Scientist: What surface does this 94-residue minibinder cover on its target, bacterial ribosomal RNA large subunit methyltransferase H?

Colleague: A patch of charged loops, strand edges and helix ends, with nonpolar side chains among them. Every verdict on binding comes from a prediction of the interface, and the structures too are computed, not measured.

Scientist: The target sequence is MFQFQVIAVSKPTGPWRELLELYHERLIHLARFQFTAIQPEKMGANVNRAQVIEREGERIIKALPKECVIIACDEQGKAYDSSQFVERLEHWSIQQTEPIVFVIGGPFGLSPAVTQVATSRLALAAWTLPHDLAVTVLLEQLYRACTIVTGKVYHY

The starting binder is SVPDKVEELIEEFEKASKEAIKRLRKNPDDPEAQSKFDEAYLFYRGRLNALFFDTDDPKDRELAAAAKSELSKSKSGRKKVKFDKARALIKELR

This is the structural model for those sequences.
Amino acid sequence: MFQFQVIAVSKPTGPWRELLELYHERLIHLARFQFTAIQPEKMGANVNRAQVIEREGERIIKALPKECVIIACDEQGKAYDSSQFVERLEHWSIQQTEPIVFVIGGPFGLSPAVTQVATSRLALAAWTLPHDLAVTVLLEQLYRACTIVTGKVYHY
Amino acid sequence: SVPDKVEELIEEFEKASKEAIKRLRKNPDDPEAQSKFDEAYLFYRGRLNALFFDTDDPKDRELAAAAKSELSKSKSGRKKVKFDKARALIKELR
């Protein structure tokens, strides 16, 4: 059974929150799953992108388990099809006592401090995705991987 | 080589964490020292994880796993990390 944690800067809202709740319910029947929201940095008129990235990165690092496999979600990362993603998840789960922790940054992305501690970088798409869609895409791919591993028919 | 890379990583971690560990032994509630230790810990653990997952050689994987396990014993930052098992394996693989 997989252990997943998703750490994302700000919790999805509106319809995206409803999708998060849907996938949460689906995932907890197939895996040990946890979602953790990081407080976003305020975006004022004089926003300093580097400072926002750095401060959000510090909060992400503080939220990381001390023993985990860290996957930074970043459009410059490696993309997989569904079967390749299952192979990656099984590979990263060889030491079954550690969760795989996926990290999704705020609007300005992930700090170097976060990407430097990551075991690997994952691209969810070739295109830039807004935050709430990126969370939803990740959750769908995690659920799909779980159904493949358990032999559950996802589409009838 | 993986032995050379692991030796470099454990030496760099020892250097990067030394002052933070000294400060935390004097004052376990030192937030700056704890933050500096946590950053070094996570960075070098991440590098050892990458080696563990990226190597195909079972002996090299065993070495990366041993170094990672020994590093994890110091996750609080309150005691010096001893890499005795990893260093013994490095000697064997050379």

How do they meet?

Colleague: Mostly through binder helix 2. Its D38 and R45 form salt bridges with target K66 and E98, while its L42, F43, F52 and F53 rest against the target. Each variant is compared with the running best, initially this design.

Scientist: What happens with L42→H, F43→Y and A50→I, all in helix 2?

Colleague: That variant ranks far higher and becomes the running best. Binder L42 meets only target V117, whereas H42 also reaches L64, K66 and I70. Y43 keeps the contact with target Q116, and I50 settles against T119, which alanine only grazes. Fuller packing plausibly outweighs the polar contacts lost from binder K68 and K75, but no single mutation can take the credit.

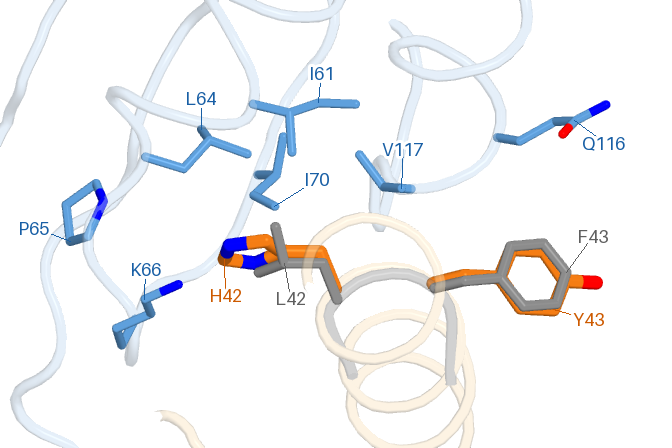
L42→H and F43→Y near target L64, K66, I70, Q116 and V117, with old side chains gray, new ones orange and target residues blue. The close-ups each come from a single predicted structure, whose polar contacts are dashed; the discussion ignores those that don't recur across predictions.

Scientist: And R47→T, in the same helix?

Colleague: It ranks lower. Neither residue holds a steady target contact in this comparison, so the contacts leave the drop unexplained. In the starting design, though, R47 hydrogen bonds to the backbone of target Q116 and A118, a reach threonine probably lacks.

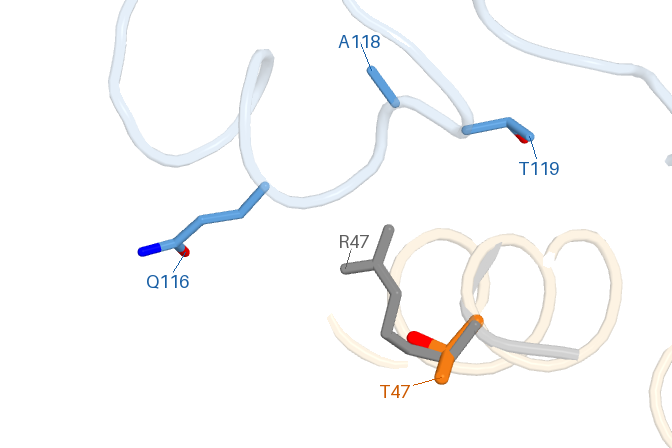
R47→T near target Q116, A118 and T119.

Scientist: How about E39→R with R45→K, also in helix 2?

Colleague: The pair ranks far lower. R39 leans on target I61, which glutamate hardly reaches. K45 forms salt bridges with target E67 and E98 but loses arginine's hydrogen bond to the C68 backbone, and binder N49 loses its own bond there. Positive charge may not replace arginine's broad hydrogen-bonding group, although R39 could also be responsible.

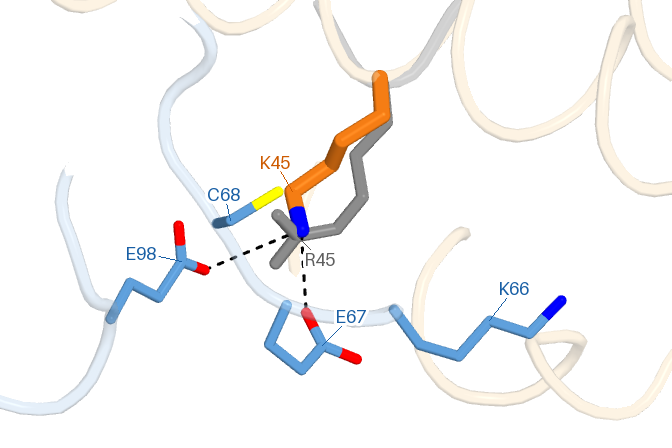
R45→K near target K66, E67, C68 and E98.

Scientist: What does R45→H do alone?

Colleague: It ranks far lower. Histidine still lies against target E67, but the bond to the C68 backbone and the salt bridge to E98 disappear. Binder K68 pairs with E98 instead, without rescuing the variant. A shorter, mostly neutral side chain seems poorly suited to this acidic spot.

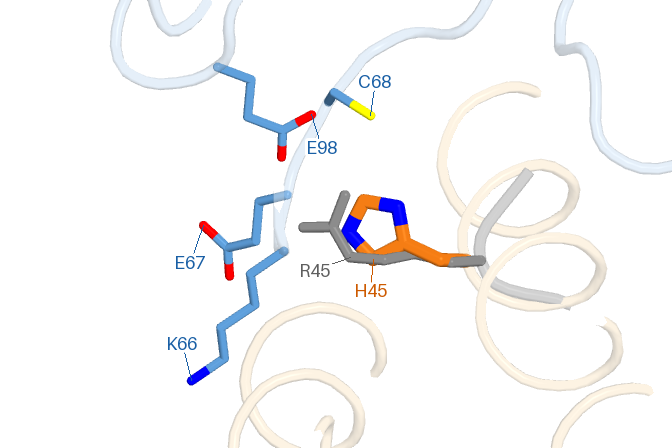
R45→H beside target E67, C68 and E98.

Scientist: Further along helix 2, what about D54→I?

Colleague: This one ranks far lower. Aspartate only brushes target H91, and with isoleucine the prediction finds no reliable placement for the binder. So faint a contact doesn't explain the drop. Perhaps a branched, nonpolar residue disturbs this end of the helix.

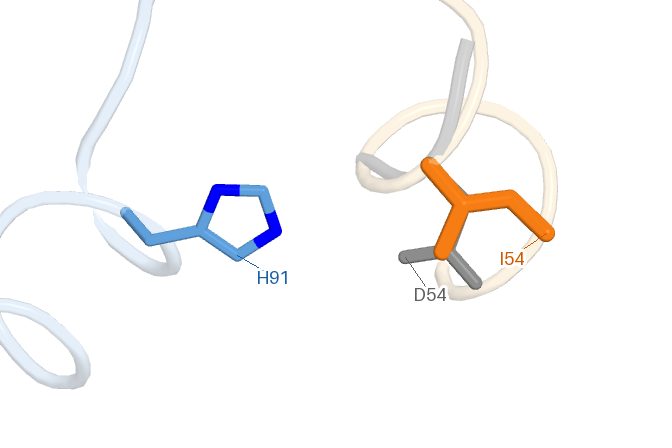
D54→I near target H91, with the variant laid onto the earlier design's pose.

Scientist: And nearby, F52→Q?

Colleague: It ranks lower. The phenylalanine ring rests on target Q95, while glutamine just skims I94 and Q95. I infer that a broad, nonpolar face covers this loop better than a flexible amide.

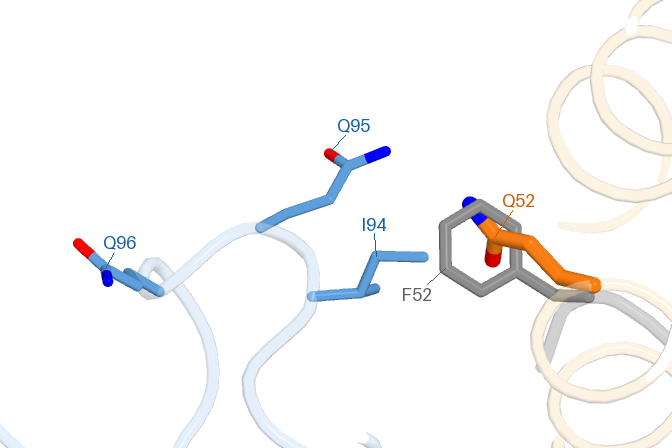
F52→Q beside target I94, Q95 and Q96.

Scientist: Early in helix 2, how do E39→V and A40→I fare?

Colleague: They rank higher, and both join the running best. Glutamate hardly touches target I61, A113 and V117, whereas V39 sits against I61. Removing a charge beside those nonpolar residues may help. Position 40 has no steady target contact before or after, but it could act within the binder, so the credit stays shared.

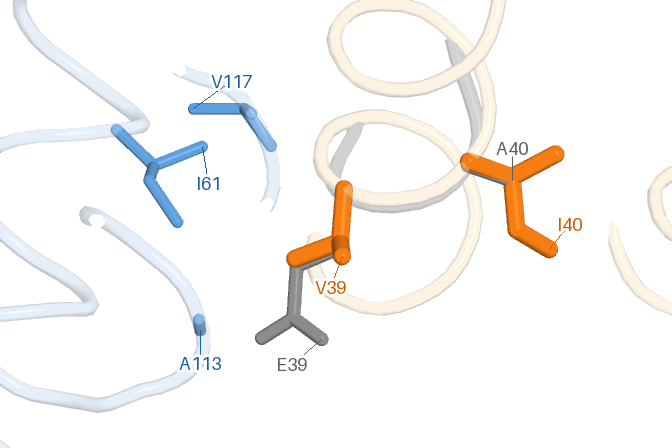
E39→V and A40→I near target I61, A113 and V117.

Scientist: What comes of I50→H?

Colleague: The variant ranks lower. Isoleucine lies against target T119, and histidine keeps no lasting contact, though binder K68 gains a salt bridge with target E98. An aliphatic side chain may fit beside threonine's methyl group better than a polar ring.

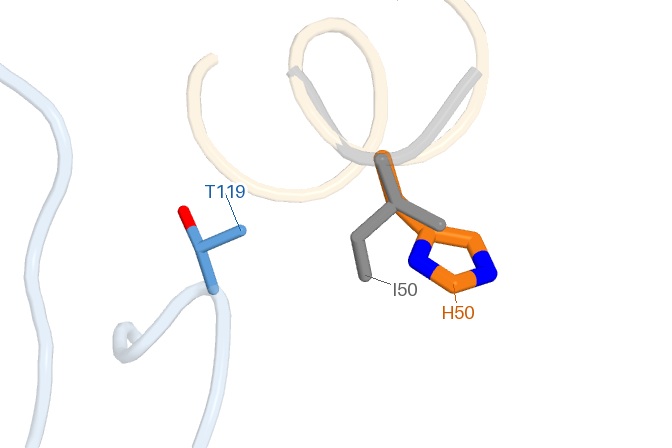
I50→H near target T119.

Scientist: Suppose Y43→E, R45→H and N49→P come together in helix 2?

Colleague: Together they rank far lower. No trustworthy pose emerges to compare with the old contacts: Y43 with target Q116, R45 with E67 and E98, and N49 with the C68 backbone. R45→H is already costly alone, and proline tends to break helices, but their shares can't be separated here.

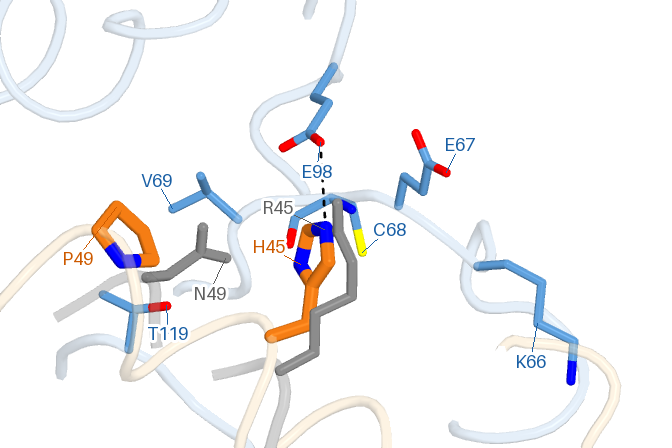
R45→H and N49→P near target E67, C68, E98 and T119.

Scientist: Over in helix 3, what about S72→Y?

Colleague: It ranks about the same, so serine stays. Serine touches target E67, and tyrosine adds K66, while binder R45 gains a salt bridge with E67. However, binder H42 loses K66, and F53 loses its backbone hydrogen bond to target H91. The gains and losses may cancel.

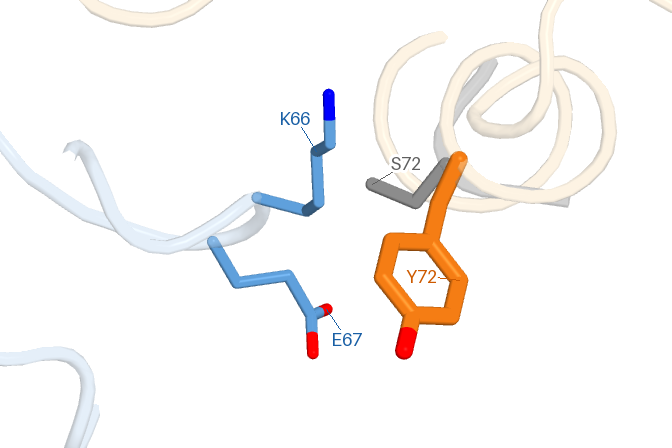
S72→Y beside target K66 and E67.

Scientist: And N49→R in helix 2 with K68→E in helix 3?

Colleague: That combination ranks far lower. R49 trades asparagine's hydrogen bond to the target C68 backbone for one to Q95 and a salt bridge with E98. Binder K68 only grazes target E98, but E68 puts a negative charge close to it. Repulsion is a plausible cause, though the change at 49 may matter too.

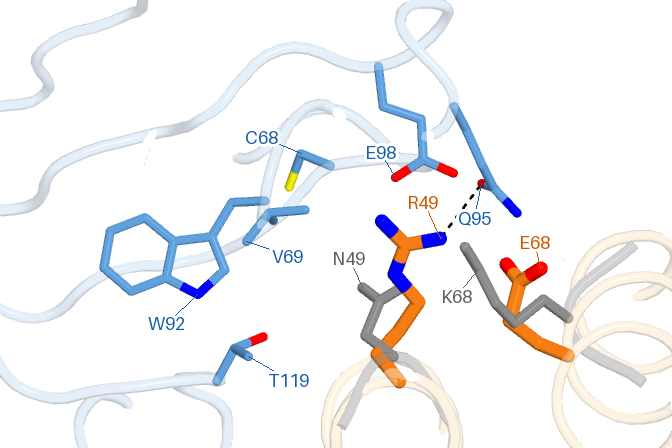
N49→R and K68→E near target C68, Q95 and E98.

Scientist: What does G46→S do in the middle of helix 2?

Colleague: It ranks higher and is carried into the running best. Glycine scarcely meets target V117 and T119. Serine hydrogen bonds to the V117 backbone and to T119, and also nestles against T119. These bonds appear to outweigh the loss of binder I50's contact with T119 and F53's backbone bond to target H91. Serine may also steady the helix relative to glycine.

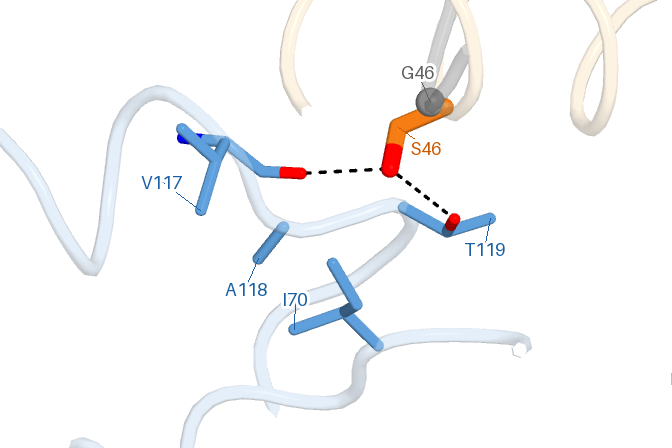
G46→S beside target V117, A118 and T119.

Scientist: How do H42→W and D54→T do?

Colleague: They rank far lower, and the binder takes a different pose. H42's contacts with target L64, K66, I70 and V117 give way to W42 against L133 and V137. D54, which hydrogen bonds to target H91 in the running best, becomes a threonine against R26. Tryptophan may be too bulky for the original site, but replacing D54 alone is also damaging, so either mutation could be the cause.

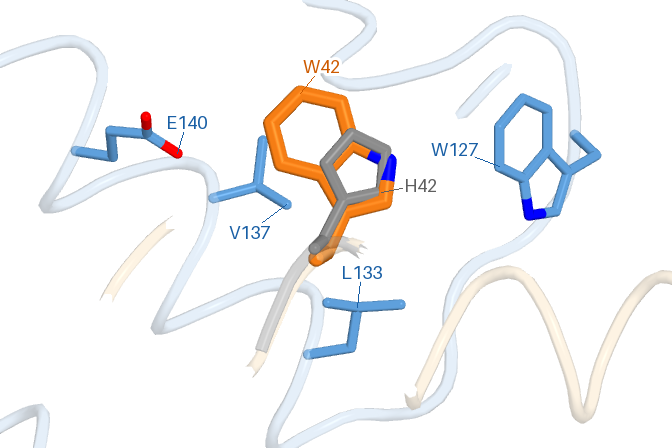
H42→W near target L133 and V137, with the old binder laid onto the new pose.

Scientist: What about V39→T?

Colleague: The ranking is essentially unchanged, and valine stays. Threonine has a similar shape but only brushes target I61 and V117, while binder I50 regains T119. Close packing on I61 therefore seems dispensable, at least with a small, uncharged residue here.

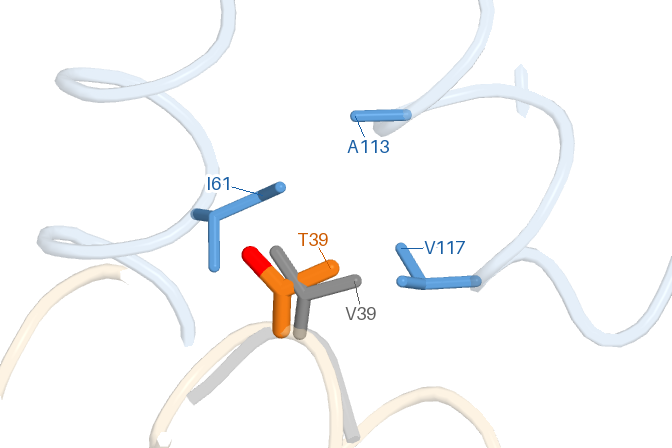
V39→T near target I61, A113 and V117.

Scientist: And H42→L with R45→L?

Colleague: This variant ranks far lower. L42 keeps target L64, I70 and V117, exchanging K66 for I61. L45 makes only glancing contact around target E67 and cannot form arginine's salt bridge with E98. Binder K75 gains a salt bridge with E67, which doesn't compensate. Given R45→H, I suspect position 45, although neither leucine is isolated.

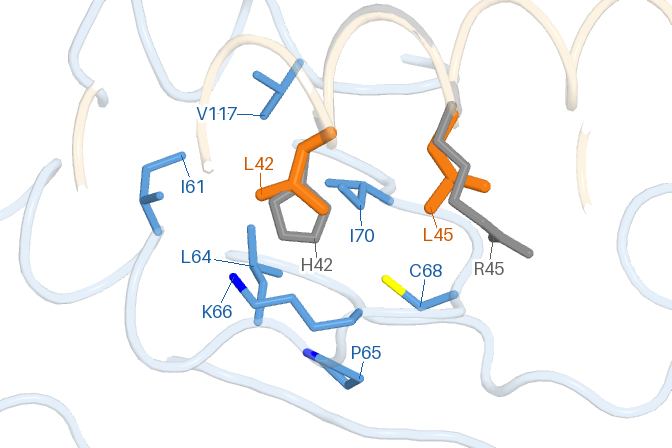
H42→L and R45→L near target I61, L64, K66, C68, I70 and V117.

Scientist: What happens with V39→P, Y43→S and F52→H?

Colleague: The trio ranks lower. Proline keeps valine's contact with target I61, and S43 meets V117 in place of tyrosine's Q116. H52 just skims I94, where phenylalanine covers Q95 and Q96. That echoes F52→Q, but the missing tyrosine ring or helix strain from proline could contribute, and new contacts from binder R45, I50 and F53 don't make up the difference.

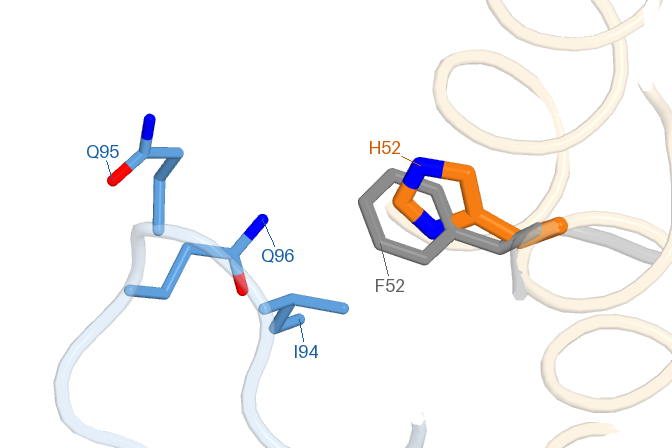
F52→H beside target I94, Q95 and Q96.

Scientist: And S46→Q?

Colleague: It ranks about level, so serine is kept. Glutamine retains the hydrogen bond to target T119, swaps the V117 backbone for those of C68 and I70, and lies against I70 and V117. Both residues bond to T119 and exposed backbone, which suggests that this ability matters more than size.

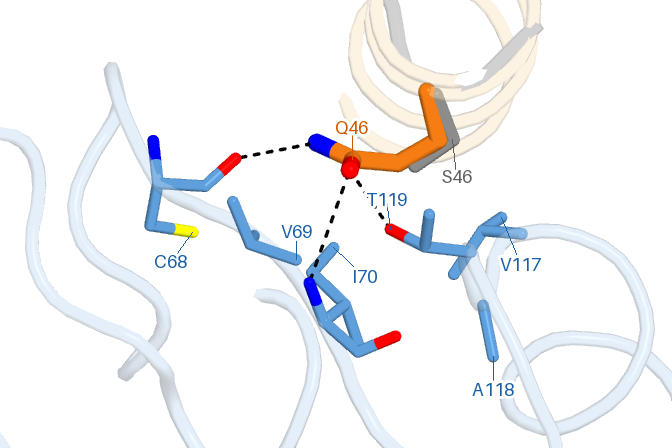
S46→Q among target C68, I70, V117 and T119.

Scientist: Which design comes out best overall?

Colleague: The one carrying E39→V, A40→I, L42→H, F43→Y, G46→S and A50→I. It ranks far higher than the start, with a confidently predicted interface.

Its sequence is SVPDKVEELIEEFEKASKEAIKRLRKNPDDPEAQSKFDVIYHYYRSRLNILFFDTDDPKDRELAAAAKSELSKSKSGRKKVKFDKARALIKELR

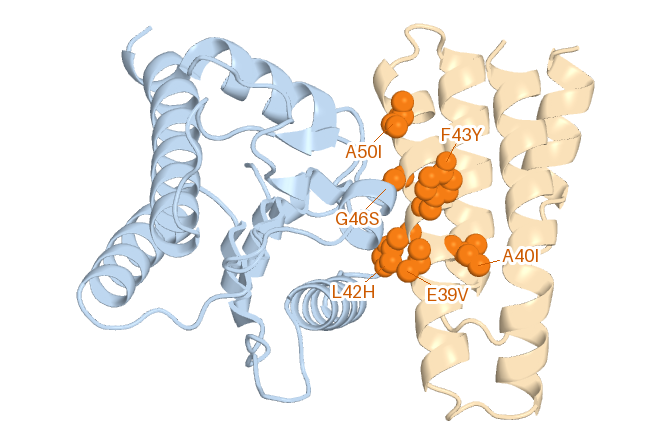
The final complex, with the target pale blue, the binder pale orange and side chains that differ from the start as orange spheres.

Scientist: So what does this target want from a binder?

Colleague: The predictions favor a helix that combines packing with hydrogen bonds to exposed target backbone. The clearest preferences are arginine at binder 45, facing target E67 and E98; serine or glutamine at 46, bonding to T119 and nearby backbone; and phenylalanine at 52, over Q95 and Q96. Binder R47, I50 and D54 each outrank the single replacement tried, though their contacts vary.

Grouped mutations give weaker support to H42 among target L64, K66, I70 and V117, Y43 against Q116, N49 at the C68 backbone, and a small, uncharged residue at 39. Binder D38 and Y41 at target K66, and F53 against V69, H91 and W92, also carry the modelled interface but are never varied.

The predictions argue against losing R45 or D54 and against polar replacements at 50 or 52. More tentatively, they disfavor tryptophan at 42, proline within helix 2 and a negative charge near target E98. Extra contacts alone, as with Y72 or Q46, need not improve predicted binding.